The binder covers a patch of helical surface on a pyrin domain-containing protein from Xenopus tropicalis, along with neighbouring loops and part of the C-terminal tail. The patch mixes hydrophobic side chains with charged and polar ones. All structures and binding effects described here are computed, not measured.

The target sequence is: MGKTTWDALVLTLGNLPPEKFIMFKGKLNNFNVPGINRVTRSELEGKSVIDVADLLIRRYTKAKGIQVTLMVLAEIGEREACEELREALKGVEDYNEPMETADSMR

The starting binder, a nanobody, is: QVQLVESGGGLVQAGGSLRLSCAASGSLFSFLNVGWYRQAPGKQRDFLAVISFVGRTKYADSVKGRFTISRDNAKNTAYLQMNSLKVEDTAVYYCAANGLLDPDYVYWGQGTQVTVSS

Numbering is sequential along each chain, not by an antibody scheme. The binder starts with CDR1 beside target Leu70 and Met71, CDR2 reaching from Ile66 to Met99, and CDR3 near Gln67 and Val68. Each candidate is built on the running best and compared with it.

The first candidate, p.Ser52Gly+p.Arg56Tyr in CDR2, is a better predicted binder and becomes the running best. Gly52 gives up serine's hydrogen bond to target Glu97. Arg56 bonded to the backbone of target Leu89, Val92 and Tyr95; Tyr56 bonds to that of Leu89 and Gly91, and lies against Lys90, Tyr95, Glu97 and Met99. A broad ring may suit this surface, but the two substitutions cannot be credited separately.

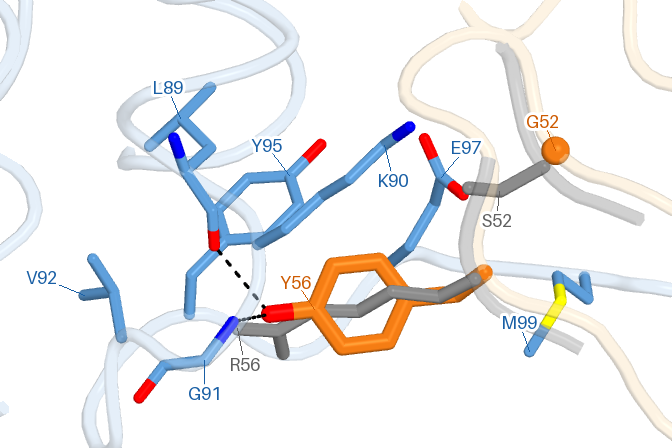
p.Ser52Gly+p.Arg56Tyr near target Leu89, Tyr95, Glu97 and Met99, with old side chains gray, new ones orange and target residues blue. Dashes in these pictures mark polar contacts in a single prediction; the discussion ignores those that don't recur across predictions.

With p.Val50Thr, also in CDR2, predicted binding is weaker, and valine stays. Both side chains touch target Met99, but elsewhere the binder loses contacts with target Met99, Thr101 and Ala102. A hydroxyl may be a less comfortable neighbour for methionine than a methyl is in this setting.

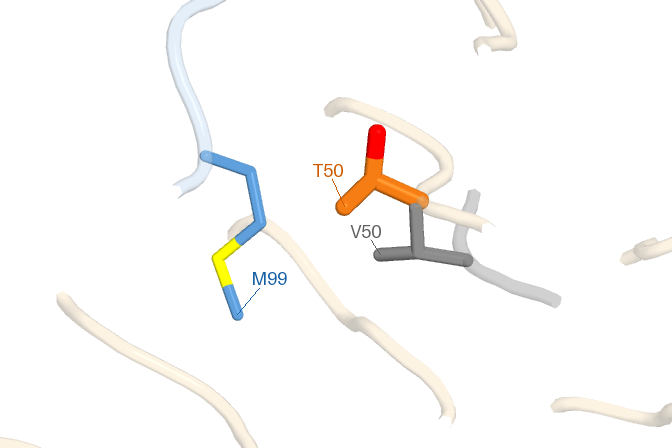
p.Val50Thr beside target Met99.

In CDR3, p.Asp104Glu leaves predicted binding about the same and is not kept. Neither acid makes steady contact with the target, so the extra length presumably has nothing to reach.

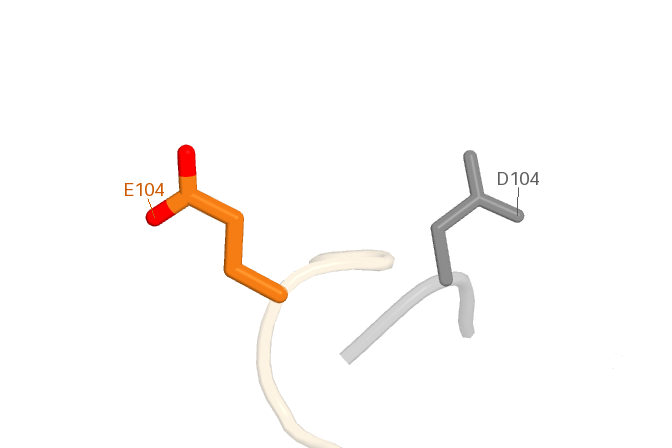
p.Asp104Glu, with the old binder laid onto the new pose and no target residue close enough to draw.

The substitution p.Tyr56Phe is predicted to stabilize the complex and joins the running best. Removing the hydroxyl ends the bonds to the backbone of target Leu89 and Gly91. The ring now rests against Leu89 as well as Lys90, Tyr95, Glu97 and Met99, and the main chain still bonds to Glu97. Nonpolar contact seems worth more here than those hydrogen bonds, which come at the cost of stripping water from polar groups.

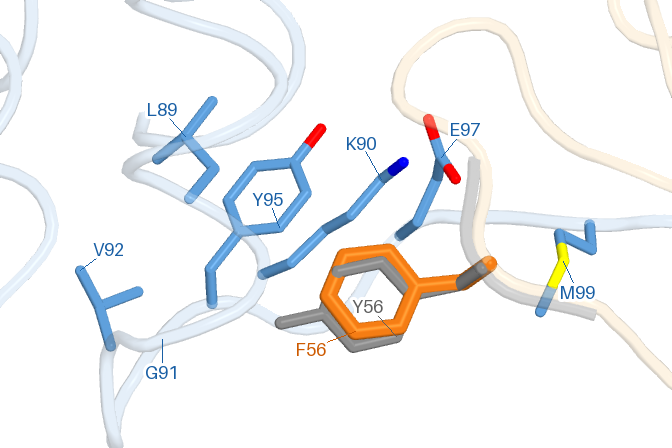
p.Tyr56Phe among target Leu89, Lys90, Gly91, Tyr95, Glu97 and Met99.

Carrying p.Gly99Leu in CDR3, the nanobody is more likely to bind, by the model, and this becomes the running best. Glycine made no steady contact, whereas leucine reaches target Gln67 and Met71, and binder Leu101 gains a backbone hydrogen bond to Gln67. The side chain probably fills unused space and may steady the loop.

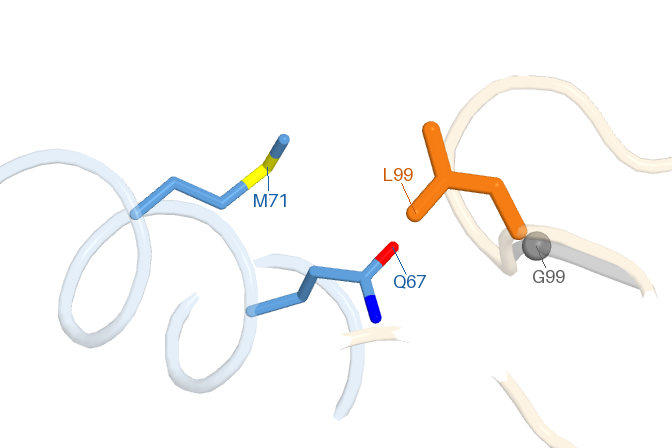
p.Gly99Leu beside target Gln67 and Met71.

Predicted binding is weaker with p.Phe56Gln, so phenylalanine remains. Glutamine hydrogen-bonds to the backbone of target Tyr95 and Glu97, but gives up the ring's packing against Leu89, Lys90, Tyr95 and Met99. Again, polar bonds appear a poor trade for nonpolar coverage at this position.

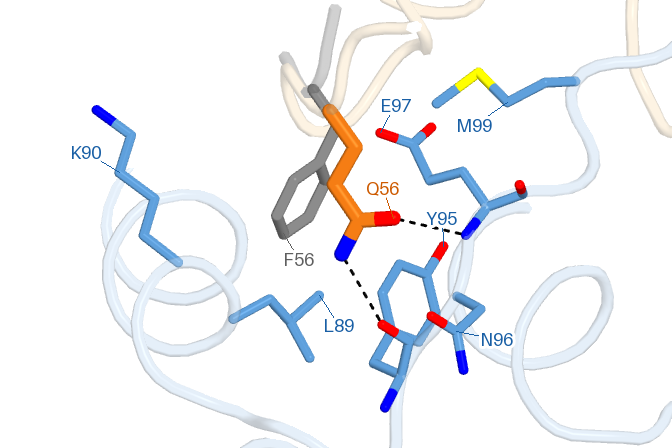
p.Phe56Gln near target Leu89, Lys90, Tyr95, Glu97 and Met99.

The CDR1 substitution p.Leu28Ile makes little difference to predicted binding and is set aside. Leucine only grazes target Met71 and isoleucine has no steady contact, as expected of a position at the interface's edge.

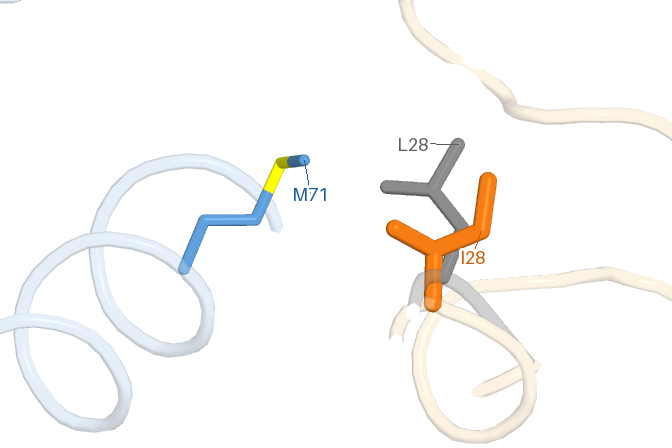
p.Leu28Ile near target Met71.

Made on the current running best, p.Val50Thr leaves predicted binding essentially unchanged, and valine is retained. This time threonine hydrogen-bonds to the backbone of target Met99 as well as touching that residue. Finding a partner may offset the hydroxyl's cost, which suggests that a substitution's effect depends on its surroundings.

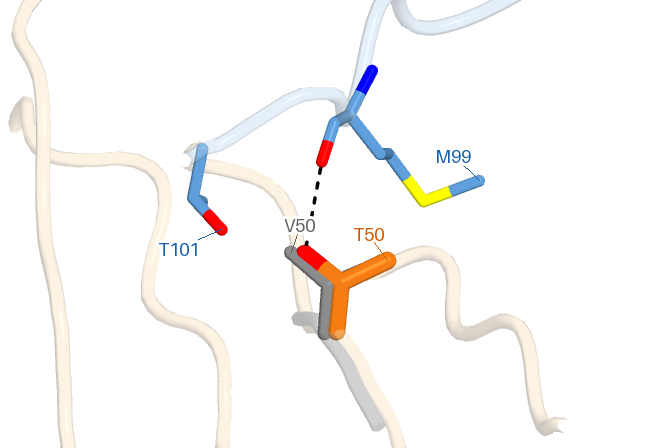
p.Val50Thr near target Met99 and Thr101.

The pair p.Phe31Ile+p.Leu101Glu gives a poorer predicted binder and is dropped. In CDR1, Ile31 keeps contact with target Leu70 and Met71 but loses Ala74. In CDR3, Leu101 nestled among target Phe31, Val33, Lys64, Gln67 and Val68; glutamate leaves them all, making only a backbone bond to target Glu100. A charge plausibly fits that largely hydrophobic pocket badly, though either substitution could contribute.

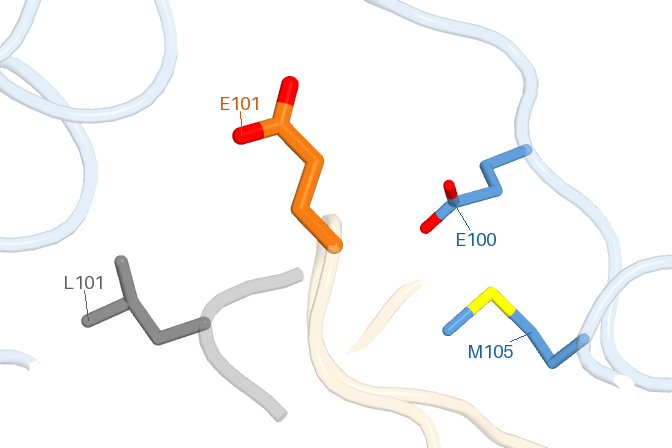
p.Leu101Glu near target Glu100 and Met105, with the old binder laid onto the new pose.

In CDR2, p.Phe53Val is predicted to destabilize the complex and is not adopted. Backbone bonds to target Arg86 and Glu97 survive, but the ring's contacts with Ile66, Gln67 and Leu70 vanish. Valine is hydrophobic too, yet apparently too short to reach that helix.

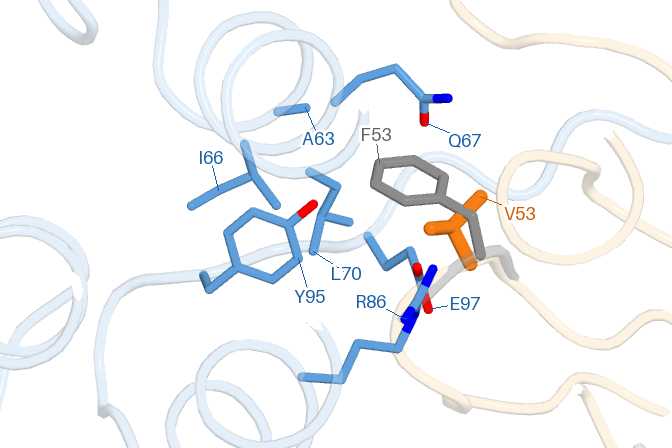
p.Phe53Val near target Ile66, Gln67, Leu70, Arg86 and Glu97.

Next door, p.Val54Asn makes predicted binding much weaker, and the running best stands. Valine sat among target Arg86, Leu89, Tyr95 and Glu97, with a backbone bond to Glu97. Asparagine touches only Tyr95 and Met99, and the binder shifts on the target. A polar amide seems unable to hold this snug site.

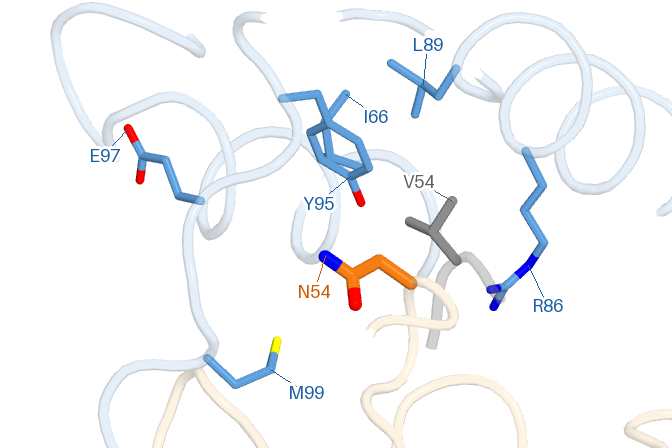
p.Val54Asn near target Arg86, Leu89, Tyr95, Glu97 and Met99.

With p.Asn98His in CDR3, the nanobody is about as likely to bind, by the model, so asparagine stays. Histidine reaches target Met105, where asparagine had no steady contact, and binder Arg45 gains a salt bridge to target Asp103. Binder Leu99 loses Met71, however, so gains and losses may cancel.

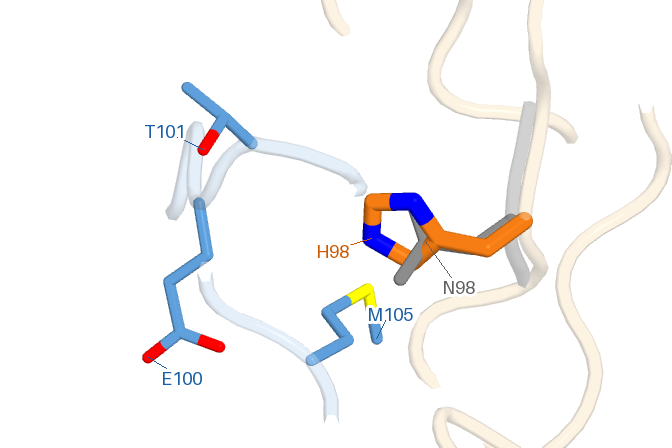
p.Asn98His near target Glu100, Thr101 and Met105.

The substitution p.Leu99Met has no clear effect on predicted binding and is not carried forward. The binder's methionine keeps contact with target Met71, though not Gln67. Either sizeable hydrophobic side chain appears to serve.

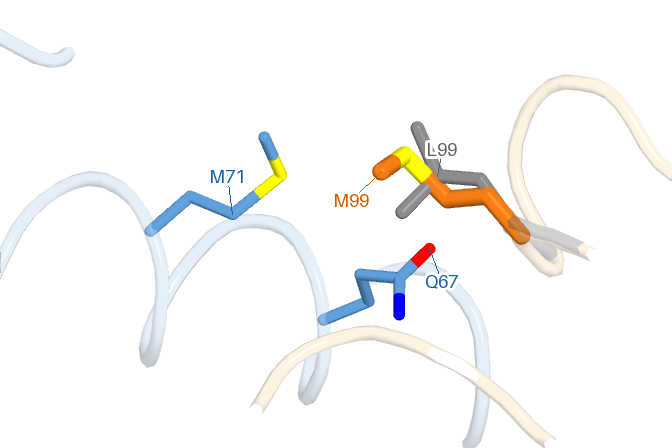
p.Leu99Met beside target Gln67 and Met71.

The p.Val54Phe candidate is a far poorer predicted binder, and valine is kept. The ring touches target Leu89, Lys90, Tyr95 and Glu97 but loses Arg86, while binder Phe56 loses Lys90 and Tyr95. The two rings probably compete for one surface. Together with the asparagine result, this suggests that position 54 needs to be both compact and nonpolar.

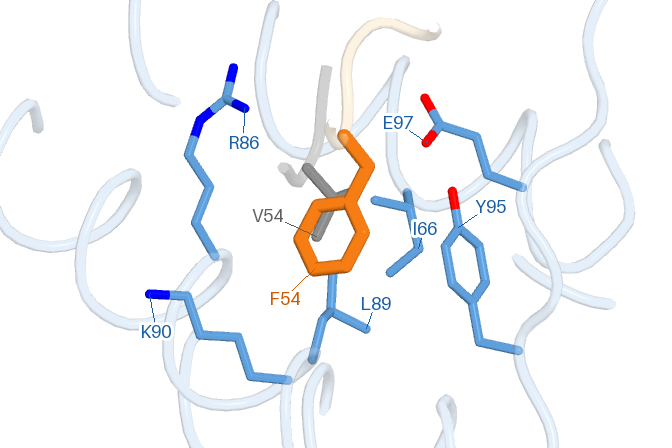
p.Val54Phe among target Arg86, Leu89, Lys90, Tyr95 and Glu97.

Predicted binding holds roughly steady with p.Leu100Gln in CDR3, which is not retained. Like leucine, glutamine lies against target Ala63, Lys64 and Pro98 and bonds to Gln67 through its main chain; it also touches Gln67 directly. This position seems to tolerate a polar tip.

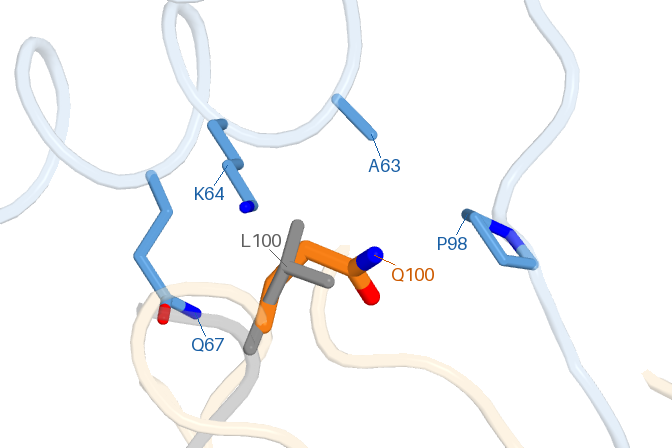
p.Leu100Gln near target Ala63, Lys64, Gln67 and Pro98.

Together, p.Leu101Ser+p.Val106His in CDR3 are predicted to destabilize the complex, and both are discarded. Neither new residue makes steady contact: the pocket around target Phe31, Val33 and Val68 is vacated, and position 106 lets go of target Met105. The emptied pocket is the likelier cause, though no candidate changes Leu101 alone.

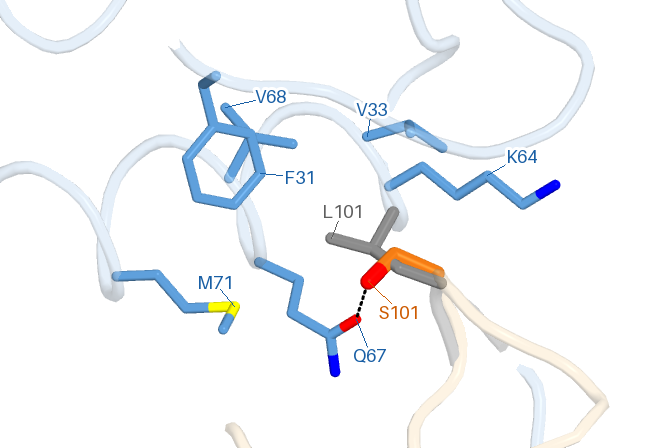
p.Leu101Ser near target Phe31, Val33, Lys64, Gln67 and Val68.

For p.Asn98Val, predicted binding is neither stronger nor weaker, and the running best is unchanged. Unlike asparagine, valine settles against target Glu100, Ala102 and Met105, but binder Phe56 loses target Met99 and binder Leu99 loses Met71. As with histidine, reaching the tail brings no net benefit.

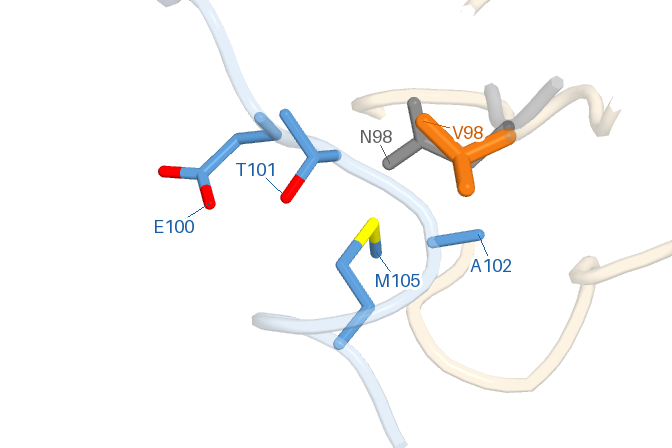
p.Asn98Val near target Glu100, Ala102 and Met105.

In CDR1, p.Gly35Tyr yields a comparable predicted binder and is left out. Where glycine had no steady contact, tyrosine touches target Glu100 and Met105 and bonds to the Glu100 backbone. Binder Phe56 loses target Met99 and binder Trp108 loses Ala102, so the tail may simply be trading partners.

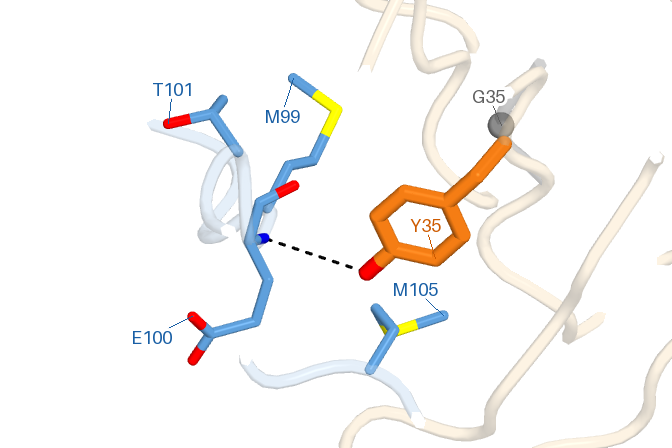
p.Gly35Tyr near target Met99, Glu100, Thr101 and Met105.

The overall best design carries p.Ser52Gly+p.Arg56Phe+p.Gly99Leu. It is a far better predicted binder than the start, with a confidently modelled interface.

Its sequence is: QVQLVESGGGLVQAGGSLRLSCAASGSLFSFLNVGWYRQAPGKQRDFLAVIGFVGFTKYADSVKGRFTISRDNAKNTAYLQMNSLKVEDTAVYYCAANLLLDPDYVYWGQGTQVTVSS

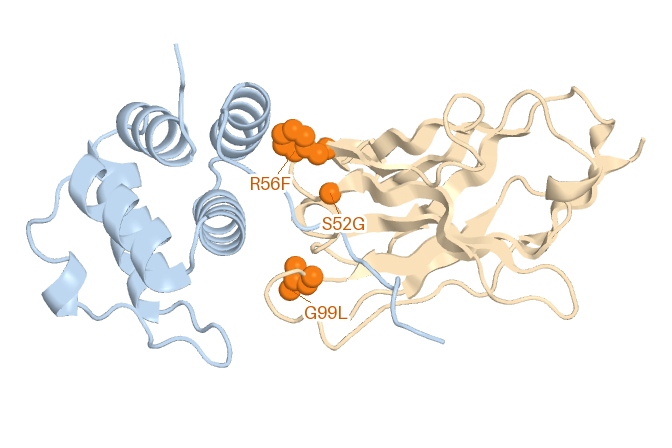
The final complex, with the target pale blue, the binder pale orange and side chains that differ from the start as orange spheres.

For this target, the predictions favor well-fitted hydrophobic side chains, supported by main-chain hydrogen bonds to target Gln67, Arg86 and Glu97. In the binder's CDR2, they favor a large ring at 53 to reach target Ile66 and Leu70, compact valine at 54 beside Leu89 and Tyr95, and phenylalanine at 56 to span Leu89 to Met99. In CDR3, they favor leucine or methionine at 99, facing target Met71. Binder Leu101 in its pocket and Phe31 against target Leu70, Met71 and Ala74 look worth keeping, although both are tested only in pairs.

The predictions argue against shrinking binder position 53, making 54 polar or bulky, exchanging the ring at 56 for a polar chain, and probably placing polar or charged residues at 101. Threonine at 50 is at best neutral. The substitutions tried at binder positions 28, 35, 98, 100 and 104 change little, and extra contacts with the target's tail beyond Met99 do not by themselves strengthen predicted binding.